An arginine sits on one of the strands of our target, a cold-shock protein from Altererythrobacter, offering a binder both a positive charge and a long side chain to lie against. We will follow an antibody Fv directed at the surface around it. All the structures and binding effects here were predicted by computation, and none was measured.

The target: MRVFGTVRGFDCEAGTGFLGPEIGGLLIPFRRIDVLRDNDAEIFKSQRLSYEVEETGCGGQQAVNLRIA

The starting design: VH: EVQLVESGGGLVQPGGSLRLSCAASGFNISGHYIHWVRQAPGKGLEWVAEFIMISGIRYYADSVKGRFTISADTSKNTAYLQMNSLRAEDTAVYYCARERSHKYNYFLGNYFEYWGQGTLVTVSS VL: DIQMTQSPSSLSASVGDRVTITCRASQSIYYPLAWYQQKPGKAPKLLIYSTSNLQSGVPSRFSGSRSGTDFTLTISSLQPEDFATYYCQQAFSTILTFGQGTKVEIK

Predicted complex (target, then binder):
């Protein structure tokens, strides 16, 4: 199920960031490598992404299959 | 230089309405998060609302949800807080604030680098 | 929502003292926490962002750290201009919350 969120911050050295879900709630981690399409696309604060939520083995969540919306 | 100036505070009866303004200068509000944070007299800080203008997303504290609406007029570079159904517990100095500016923002979350000087709202019979 | 329990609510200290203020998160959080200083009649001033990073212009006597759900602001040698109220603020959620504040007074 695809949902929407906004980039809250991104660590370009680590290639990781967090999204604020549009519907509200805890921030959701994501990786640059999981952002689909143009790998040269800059990830920046306030950017709106669509994504899918995947549960991790430790009971957490991560965003996958992210696209610039 | 970045500046935020709040206005529109005053005395209002319970159940009344008031609109606060936050005039911004030195940056374009459309590229940033604008927040309202309030502080009741002699009390601590309470976050109230956020507007992420580029994406059109708004968030509210549970204490104001359904009663307050954050908005903006980008042509005037001004954010607003419409406050309806006001209660005595809404009495506070209201600050507008903007997040710390960093192109990449290596550390997550909203950190309020810029604050206005506040505008007082008093809700009293 | 994430609640931040700040302690102590007030303290008295002398110039030169080491001061430690703690915020405890109501659930496990790892990253975005800020510390603010506020003097009477003034807007808050950002001191520390992202748990341990000093905001530009903030003296190096201020430091921030984390151990589990406990976040700590430390002032290594208290100065006269440091008498103020301090707040922590979490941003691990789209709902932001502050600690209730710690008033630091001169002894």
């Amino acid at each position: 199920m695809r949902v929407f969120g906004t980039v809250r911050g991104f660590d370009c050295e680590a290639g990781t960031g967090f999204l604020g879900p549009e519907i509200g709630g805890l921030l959701i981690p994501f990786r640059r490598i999981d952002v689909l399409r143009d790998n040269d696309a800059e990830i920046f604060k306030s950017q709106r992404l669509s994504y899918e939520v995947e549960e991790t083995g430790c009971g957490g969540q991560q965003a996958v299959n992210l696209r610039i919306a | 230089e970045v500046q935020l100036v709040e206005s529109g505070g005053g005395l209002v009866q319970p159940g009344g309405s008031l609109r606060l303004s936050c005039a911004a200068s030195g940056f374009n509000i459309s590229g940033h998060y604008i927040h309202w944070v309030r502080q009741a007299p002699g009390k601590g800080l309470e976050w109230v609302a956020e507007f992420i203008m580029i994406s059109g997303i708004r968030y509210y504290a549970d204490s104001v949800k359904g009663r307050f609406t954050i908005s903006a007029d980008t042509s005037k570079n001004t954010a607003y807080l419409q406050m309806n159904s006001l209660r005595a517990e809404d009495t506070a100095v209201y600050y507008c604030a903007r997040e710390r500016s960093h192109k990449y923002n290596y550390f997550l979350g909203n950190y309020f680098e810029y604050w206005g000087q506040g505008t007082l709202v008093t809700v009293s019979s | 929502d994430i609640q931040m329990t700040q302690s102590p609510s007030s303290l008295s200290a002398s110039v030169g003292d080491r001061v430690t203020i703690t915020c405890r998160a109501s659930q496990s959080i790892y990253y975005p926490l800020a510390w603010y200083q506020q003097k009477p009649g003034k807007a808050p001033k950002l001191l520390i962002y992202s748990t341990s990073n000093l905001q530009s212009g903030v003296p190096s006597r201020f430091s921030g750290s984390r151990s589990g759900t406990d976040f700590t602001l430390t002032i290594s040698s208290l100065q006269p201009e440091d008498f103020a109220t301090y707040y922590c603020q979490q941003a691990f959620s789209t709902i932001l919350t502050f600690g209730q504040g710690t008033k630091v007074e001169i002894k």

HC and LC mark the antibody's heavy and light chains, each numbered sequentially rather than by an antibody scheme. At the start, that arginine, target Arg8, formed a salt bridge with HC Glu50 and touched HC Tyr33 and Leu108. HC CDR3 reached target Glu42 and Lys45, while LC CDR3 ran along the target loop from Gly24 to Leu27.

## Design 1: LC Thr94Val

The replacement LC Thr94Val, in CDR3, was predicted to be harmless, and the starting design stayed in place. Valine has threonine's shape without its hydroxyl. It kept the contacts with target Gly20 and Gly24 and the backbone hydrogen bond to Gly25, but gave up the side-chain bond to Gly25. Farther away, HC CDR3 lost polar links to target Glu42 and Lys45, with no evident net cost.

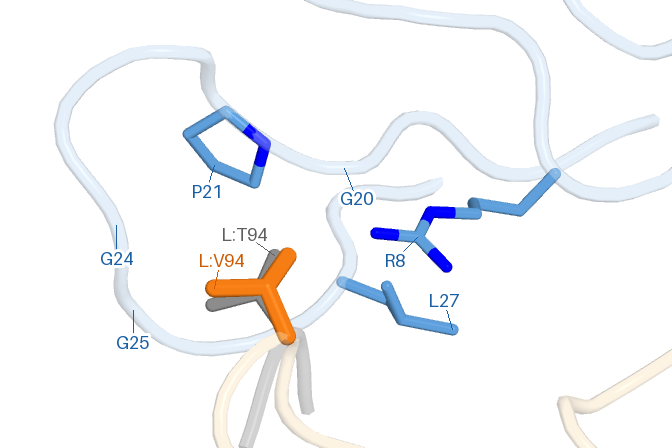
LC Thr94Val near target Gly20, Gly24 and Gly25, with the old side chain gray, the new one orange and the target's residues blue. These views use one predicted model apiece and draw its polar contacts as dashes; the description keeps to bonds found in a majority of the models.

## Design 2: LC Ser93Thr and Thr94Leu

Together, LC Ser93Thr and Thr94Leu made a far poorer predicted binder. Both original side chains had hydrogen-bonded to the backbone of target Gly25, and the new complex could not be modelled reliably. Larger residues may have crowded this close approach, but neither replacement could be blamed alone.

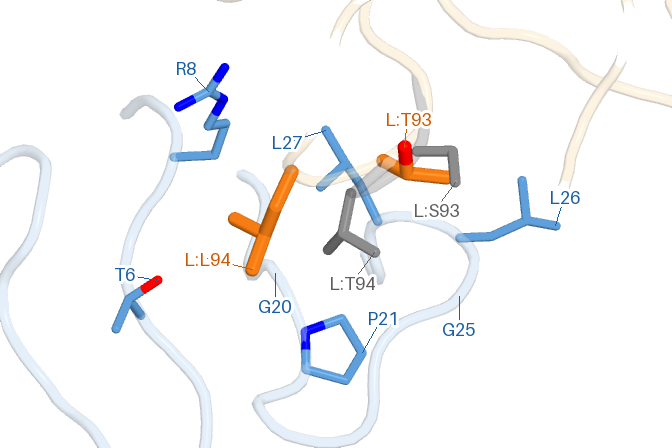
LC Ser93Thr and Thr94Leu with target Gly25, Leu26 and Leu27.

## Design 3: HC Glu50Ala and LC Tyr31Glu

Pairing HC Glu50Ala in CDR2 with LC Tyr31Glu in CDR1 was expected to hurt. Alanine removed the salt bridge to target Arg8, although HC Asn110 picked up a hydrogen bond to that arginine. LC position 31 had no lasting contact before or after, so the lost charge pair seemed the likelier cause, though it was not isolated.

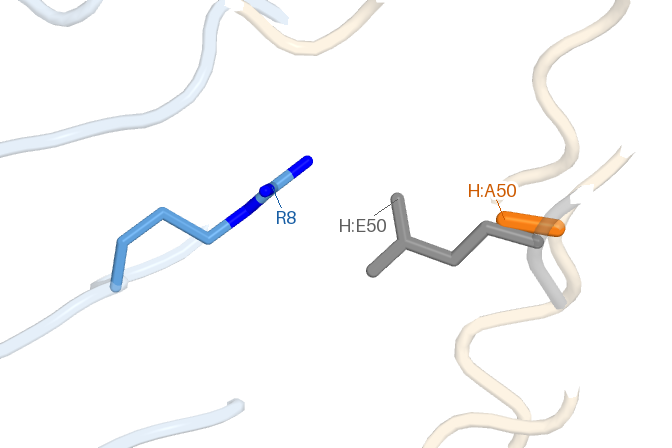
HC Glu50Ala beside target Arg8.

## Design 4: HC Ser55Glu and Tyr104His

HC Ser55Glu in CDR2 and Tyr104His in CDR3 left predicted binding about the same and were not kept. The glutamate settled against target Arg48, which serine had only grazed, and the histidine added a hydrogen bond to target Glu42. Meanwhile, HC Glu99 gained a salt bridge to target Lys45 and HC Lys103 lost its bridge to Glu42. Gains and losses may have cancelled.

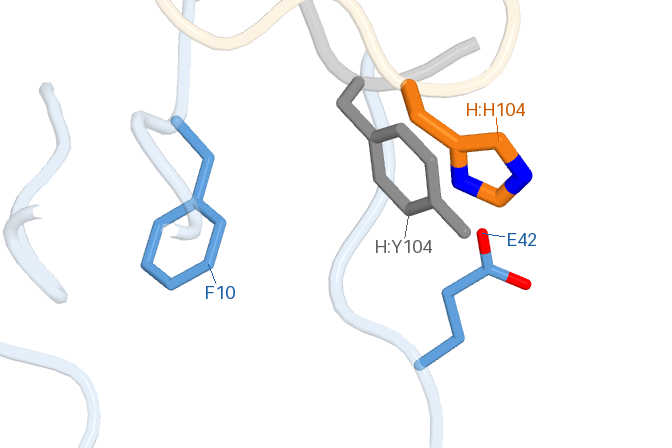
HC Tyr104His with target Phe10 and Glu42.

## Design 5: HC Arg100Asn and His102Asp

With HC Arg100Asn and His102Asp, both in CDR3, the antibody was a better predicted binder, and it became the best design so far. Arginine had only brushed target Lys45, whereas asparagine hydrogen-bonded to it through its own backbone. Aspartate came just within reach of that lysine, where histidine had made no consistent contact. A less positive loop plausibly suited a lysine neighbour, though the credit belonged to the pair.

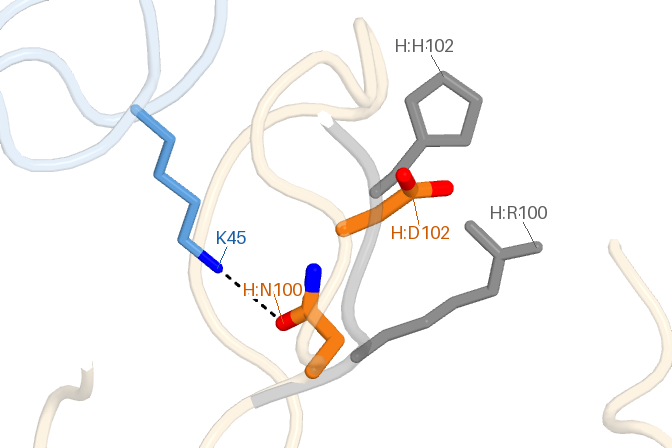
HC Arg100Asn and His102Asp around target Lys45.

## Design 6: HC Tyr33Trp

HC Tyr33Trp, in CDR1, was predicted to be helpful and was carried forward. Tyrosine had hydrogen-bonded to the backbone of target Val7 and rested on Arg8 and Ser46. Tryptophan traded that bond for one to Ser46 and spread across Thr6, Arg8, Lys45 and Ser46. Its broader ring probably covered this patch more fully, since even charged residues have carbon stems that an aromatic face can bury.

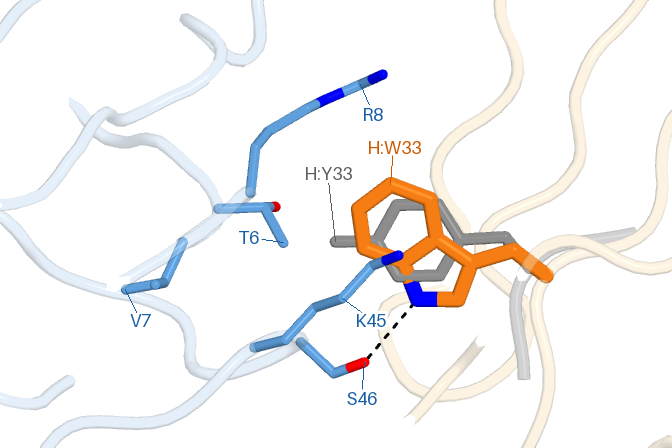
HC Tyr33Trp among target Thr6, Val7, Arg8, Lys45 and Ser46.

## Design 7: LC Tyr30Phe and Ser93Asp

LC Tyr30Phe in CDR1, combined with LC Ser93Asp, was expected to make little difference, and neither was adopted. Phenylalanine met target Phe18 as tyrosine had, suggesting that this contact needed only the ring. Aspartate lost serine's hydrogen bond to target Gly25 but lay against Gly25 and Leu26.

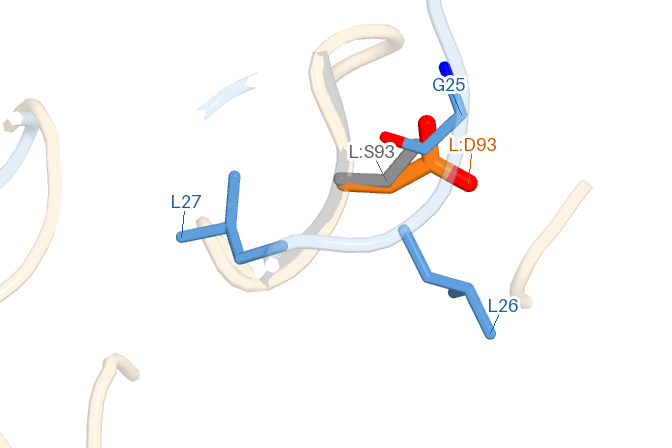
LC Ser93Asp alongside target Gly25, Leu26 and Leu27.

## Design 8: HC Tyr59Glu

HC Tyr59Glu, in CDR2, was predicted to be very harmful. Tyrosine had hydrogen-bonded to the backbone of target Pro21 and leaned on Glu22 and Gly24, while glutamate merely skimmed Gly24. HC Trp33 and Ile52 lost contacts too. Removing the ring and placing an acid near target Glu22 probably unsettled this side of the interface.

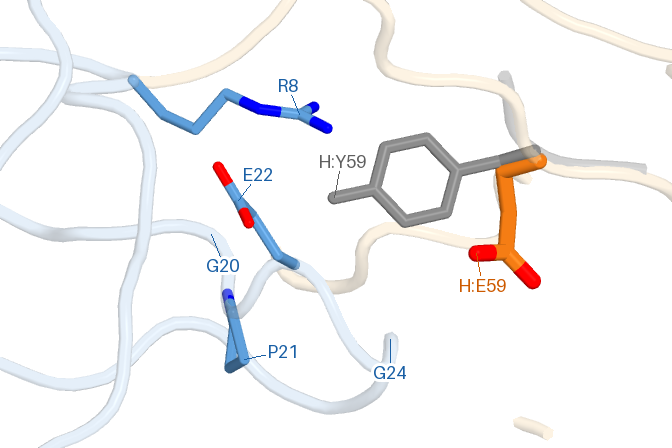
HC Tyr59Glu with target Pro21, Glu22 and Gly24.

## Design 9: HC Leu108Trp

In CDR3, HC Leu108Trp was predicted to be harmless but did not displace the best design so far. Leucine by then touched target Gly9 and Phe18. Tryptophan added Phe10, while HC Tyr59 lost touch with target Glu22. The extra bulk apparently fitted without bringing a net benefit.

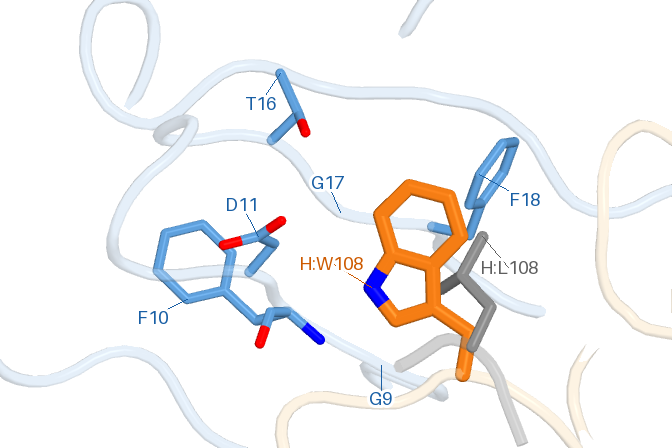
HC Leu108Trp near target Gly9, Phe10 and Phe18.

## Design 10: LC Thr94Val

LC Thr94Val, now made alongside the three retained HC replacements, gave a better predicted binder and was kept. Again valine gave up the side-chain bond to target Gly25 and preserved the backbone one, but this time it also reached Arg8. HC Asn110 gained a hydrogen bond to the Arg8 backbone, and LC Tyr31 met target Phe18 and Leu27. The altered HC may have allowed a fit unavailable in design 1, which is why a neutral replacement can deserve another look.

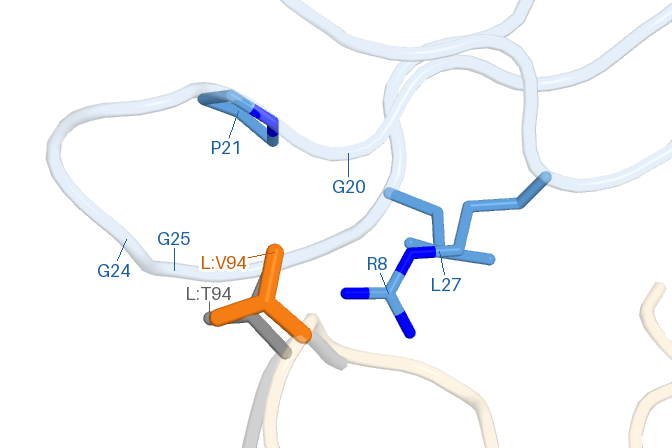
LC Thr94Val with target Arg8, Gly20, Gly24 and Gly25.

## Design 11: HC Tyr106Asn

HC Tyr106Asn, in CDR3, was expected neither to help nor to hurt, so tyrosine stayed. Its ring had rested on target Cys12, whereas asparagine only brushed the stretch from Phe10 to Glu13. That ring contact seemed to contribute little.

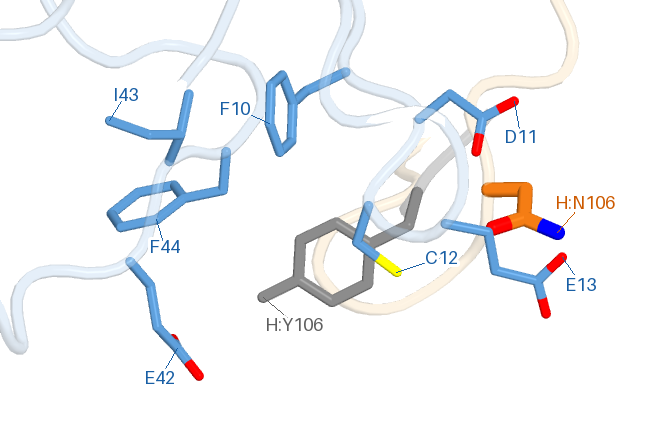
HC Tyr106Asn beside target Phe10, Asp11, Cys12 and Glu13.

## Design 12: HC Ile52Phe and Ser101Thr

HC Ile52Phe in CDR2 and Ser101Thr in CDR3 produced a poorer predicted binder. Phenylalanine touched target Ser46 instead of Thr6, and threonine lost serine's faint contact with Lys45. HC Trp33 also parted from target Lys45, and LC Val94 from Arg8. The larger ring may have disturbed its neighbours, but the two replacements were not separated.

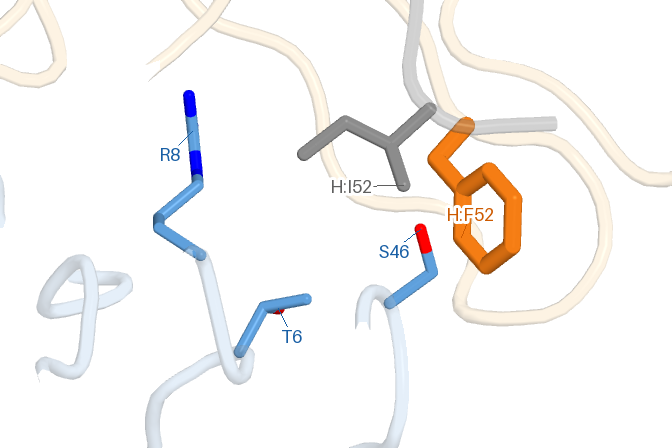
HC Ile52Phe among target Thr6, Arg8 and Ser46.

## Design 13: HC Asn105Leu and LC Ser93Asn

HC Asn105Leu and LC Ser93Asn, one in each CDR3, were jointly predicted to be harmful. HC position 105 only grazed target Phe10 either way. LC Ser93 by then touched just target Leu26, and asparagine added Gly25. Elsewhere, HC Leu108 reached target Leu27, but the contacts that HC Asn110 and LC Tyr31 had gained in design 10 vanished, which might explain the decline.

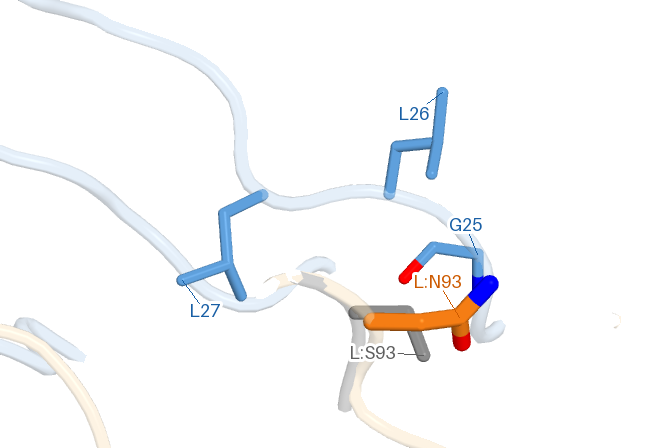
LC Ser93Asn with target Gly25, Leu26 and Leu27.

## Design 14: LC Ser93Ile

LC Ser93Ile was expected to hurt. Isoleucine kept the contact with target Leu26 and added Gly25, so the contacts did not explain the result. Perhaps a side chain branched close to the backbone sat awkwardly in this loop.

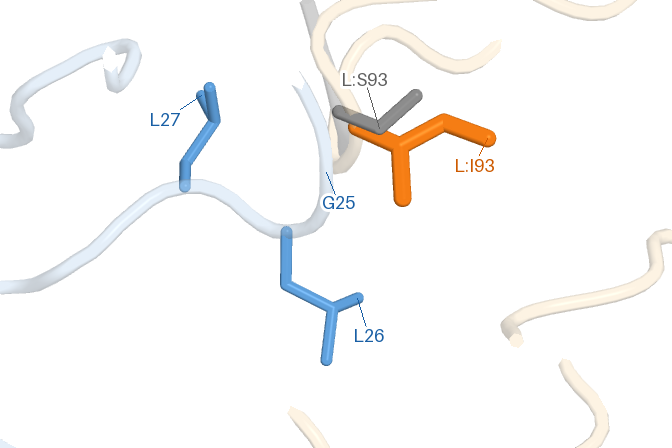
LC Ser93Ile next to target Gly25, Leu26 and Leu27.

## Design 15: LC Ser93Asn

On its own, LC Ser93Asn was predicted to be harmless, and serine was retained. Asparagine touched target Gly25 and Leu26 just as isoleucine had, so the kind of side chain seemed to matter more than the added contact. This also pointed to HC Asn105Leu, alone or in combination, as the trouble in design 13.

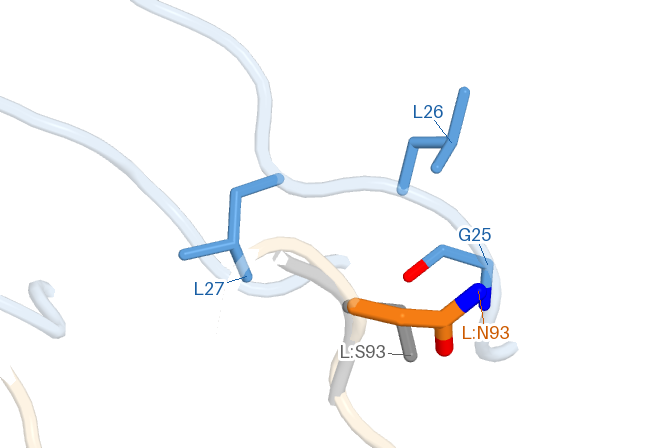
LC Ser93Asn beside target Gly25, Leu26 and Leu27.

## Design 16: HC Leu108Val

HC Leu108Val made a poorer predicted binder than the best design so far. Leucine had lain across target Gly9, Phe10 and Phe18, and the shorter valine held none of those contacts. Whether that loss caused the decline was another matter.

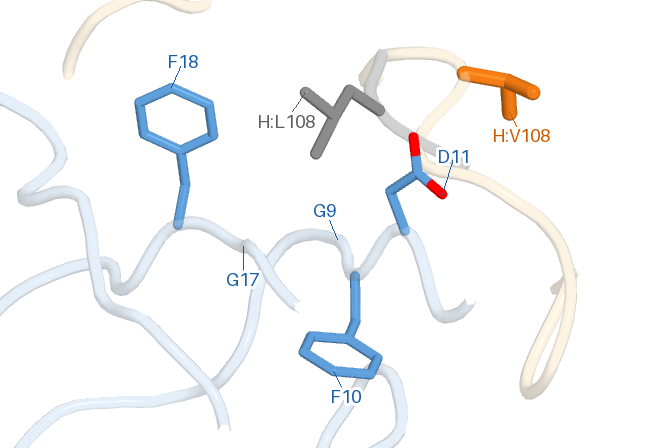
HC Leu108Val with target Gly9, Phe10 and Phe18.

## Design 17: HC Leu108Thr

HC Leu108Thr left predicted binding about unchanged and was not taken forward. Threonine lost the same contacts as valine, and HC Tyr104 also slipped off target Glu42. Lost packing alone therefore could not explain valine's result. A polar side chain may simply have tolerated being out of contact better than a hydrophobic one.

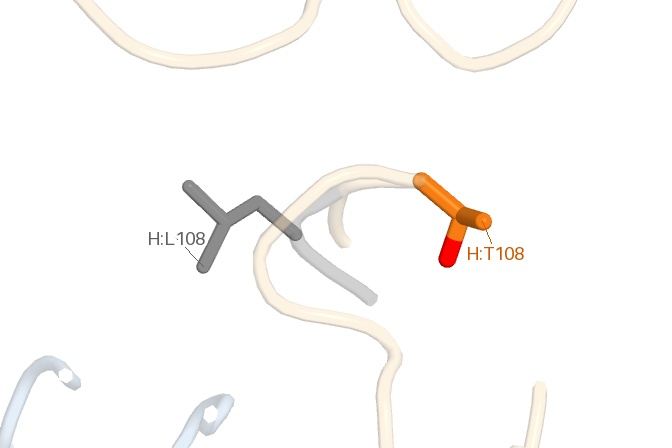
HC Leu108Thr, with the old binder laid onto the new pose and no target residue near enough to draw.

## Design 18: HC Leu108Ile and LC Phe92Asp

The CDR3 replacements HC Leu108Ile and LC Phe92Asp were together expected to hurt. Isoleucine lost leucine's hold on target Gly9, Phe10 and Phe18, while aspartate preserved phenylalanine's backbone hydrogen bond to target Leu27. Either a hydrophobic residue left without a partner or a charge near the target's leucines could have been responsible.

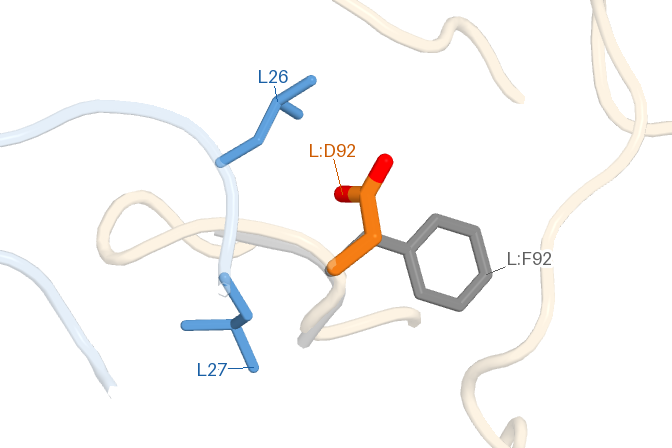
LC Phe92Asp near target Leu26 and Leu27.

## What the predictions favored

The overall best was design 10, a far better predicted binder than the start, with a confidently modelled interface. It carried HC Tyr33Trp, Arg100Asn and His102Asp, together with LC Thr94Val.

Its sequence: VH: EVQLVESGGGLVQPGGSLRLSCAASGFNISGHWIHWVRQAPGKGLEWVAEFIMISGIRYYADSVKGRFTISADTSKNTAYLQMNSLRAEDTAVYYCARENSDKYNYFLGNYFEYWGQGTLVTVSS VL: DIQMTQSPSSLSASVGDRVTITCRASQSIYYPLAWYQQKPGKAPKLLIYSTSNLQSGVPSRFSGSRSGTDFTLTISSLQPEDFATYYCQQAFSVILTFGQGTKVEIK

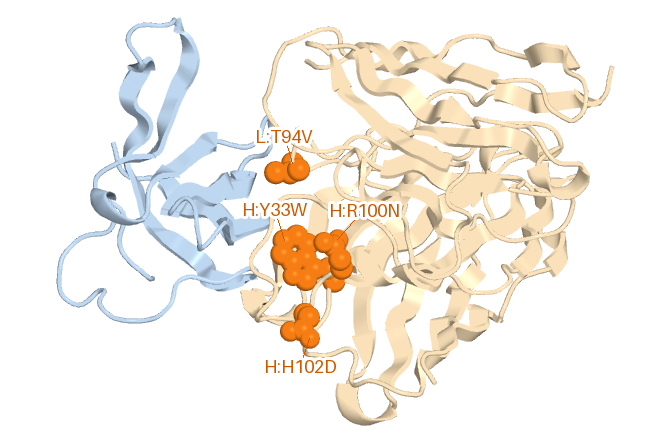
The whole final complex, with the target pale blue, the binder pale orange and the side chains changed from the start as orange spheres.

So what did this target want? The predictions favored surrounding target Arg8 with an acid at HC 50, a broad tryptophan at HC 33 and, once the HC replacements were present, a compact valine at LC 94. They favored tyrosine at HC 59 against target Pro21 and Glu22, and a less positive HC CDR3, with Asn100 and Asp102, beside target Lys45. Backbone hydrogen bonds from LC 92 and 94 held the target loop at Leu27 and Gly25, with a small polar residue preferred between them. HC 108 accepted leucine, tryptophan or threonine.

The clearest things to avoid were glutamate at HC 59, isoleucine at LC 93 and valine at HC 108. Enlarging LC 93 and 94 together was also strongly disfavored. On the weaker evidence of paired replacements, the predictions favored keeping HC Glu50, Ile52 and Asn105, and LC Phe92.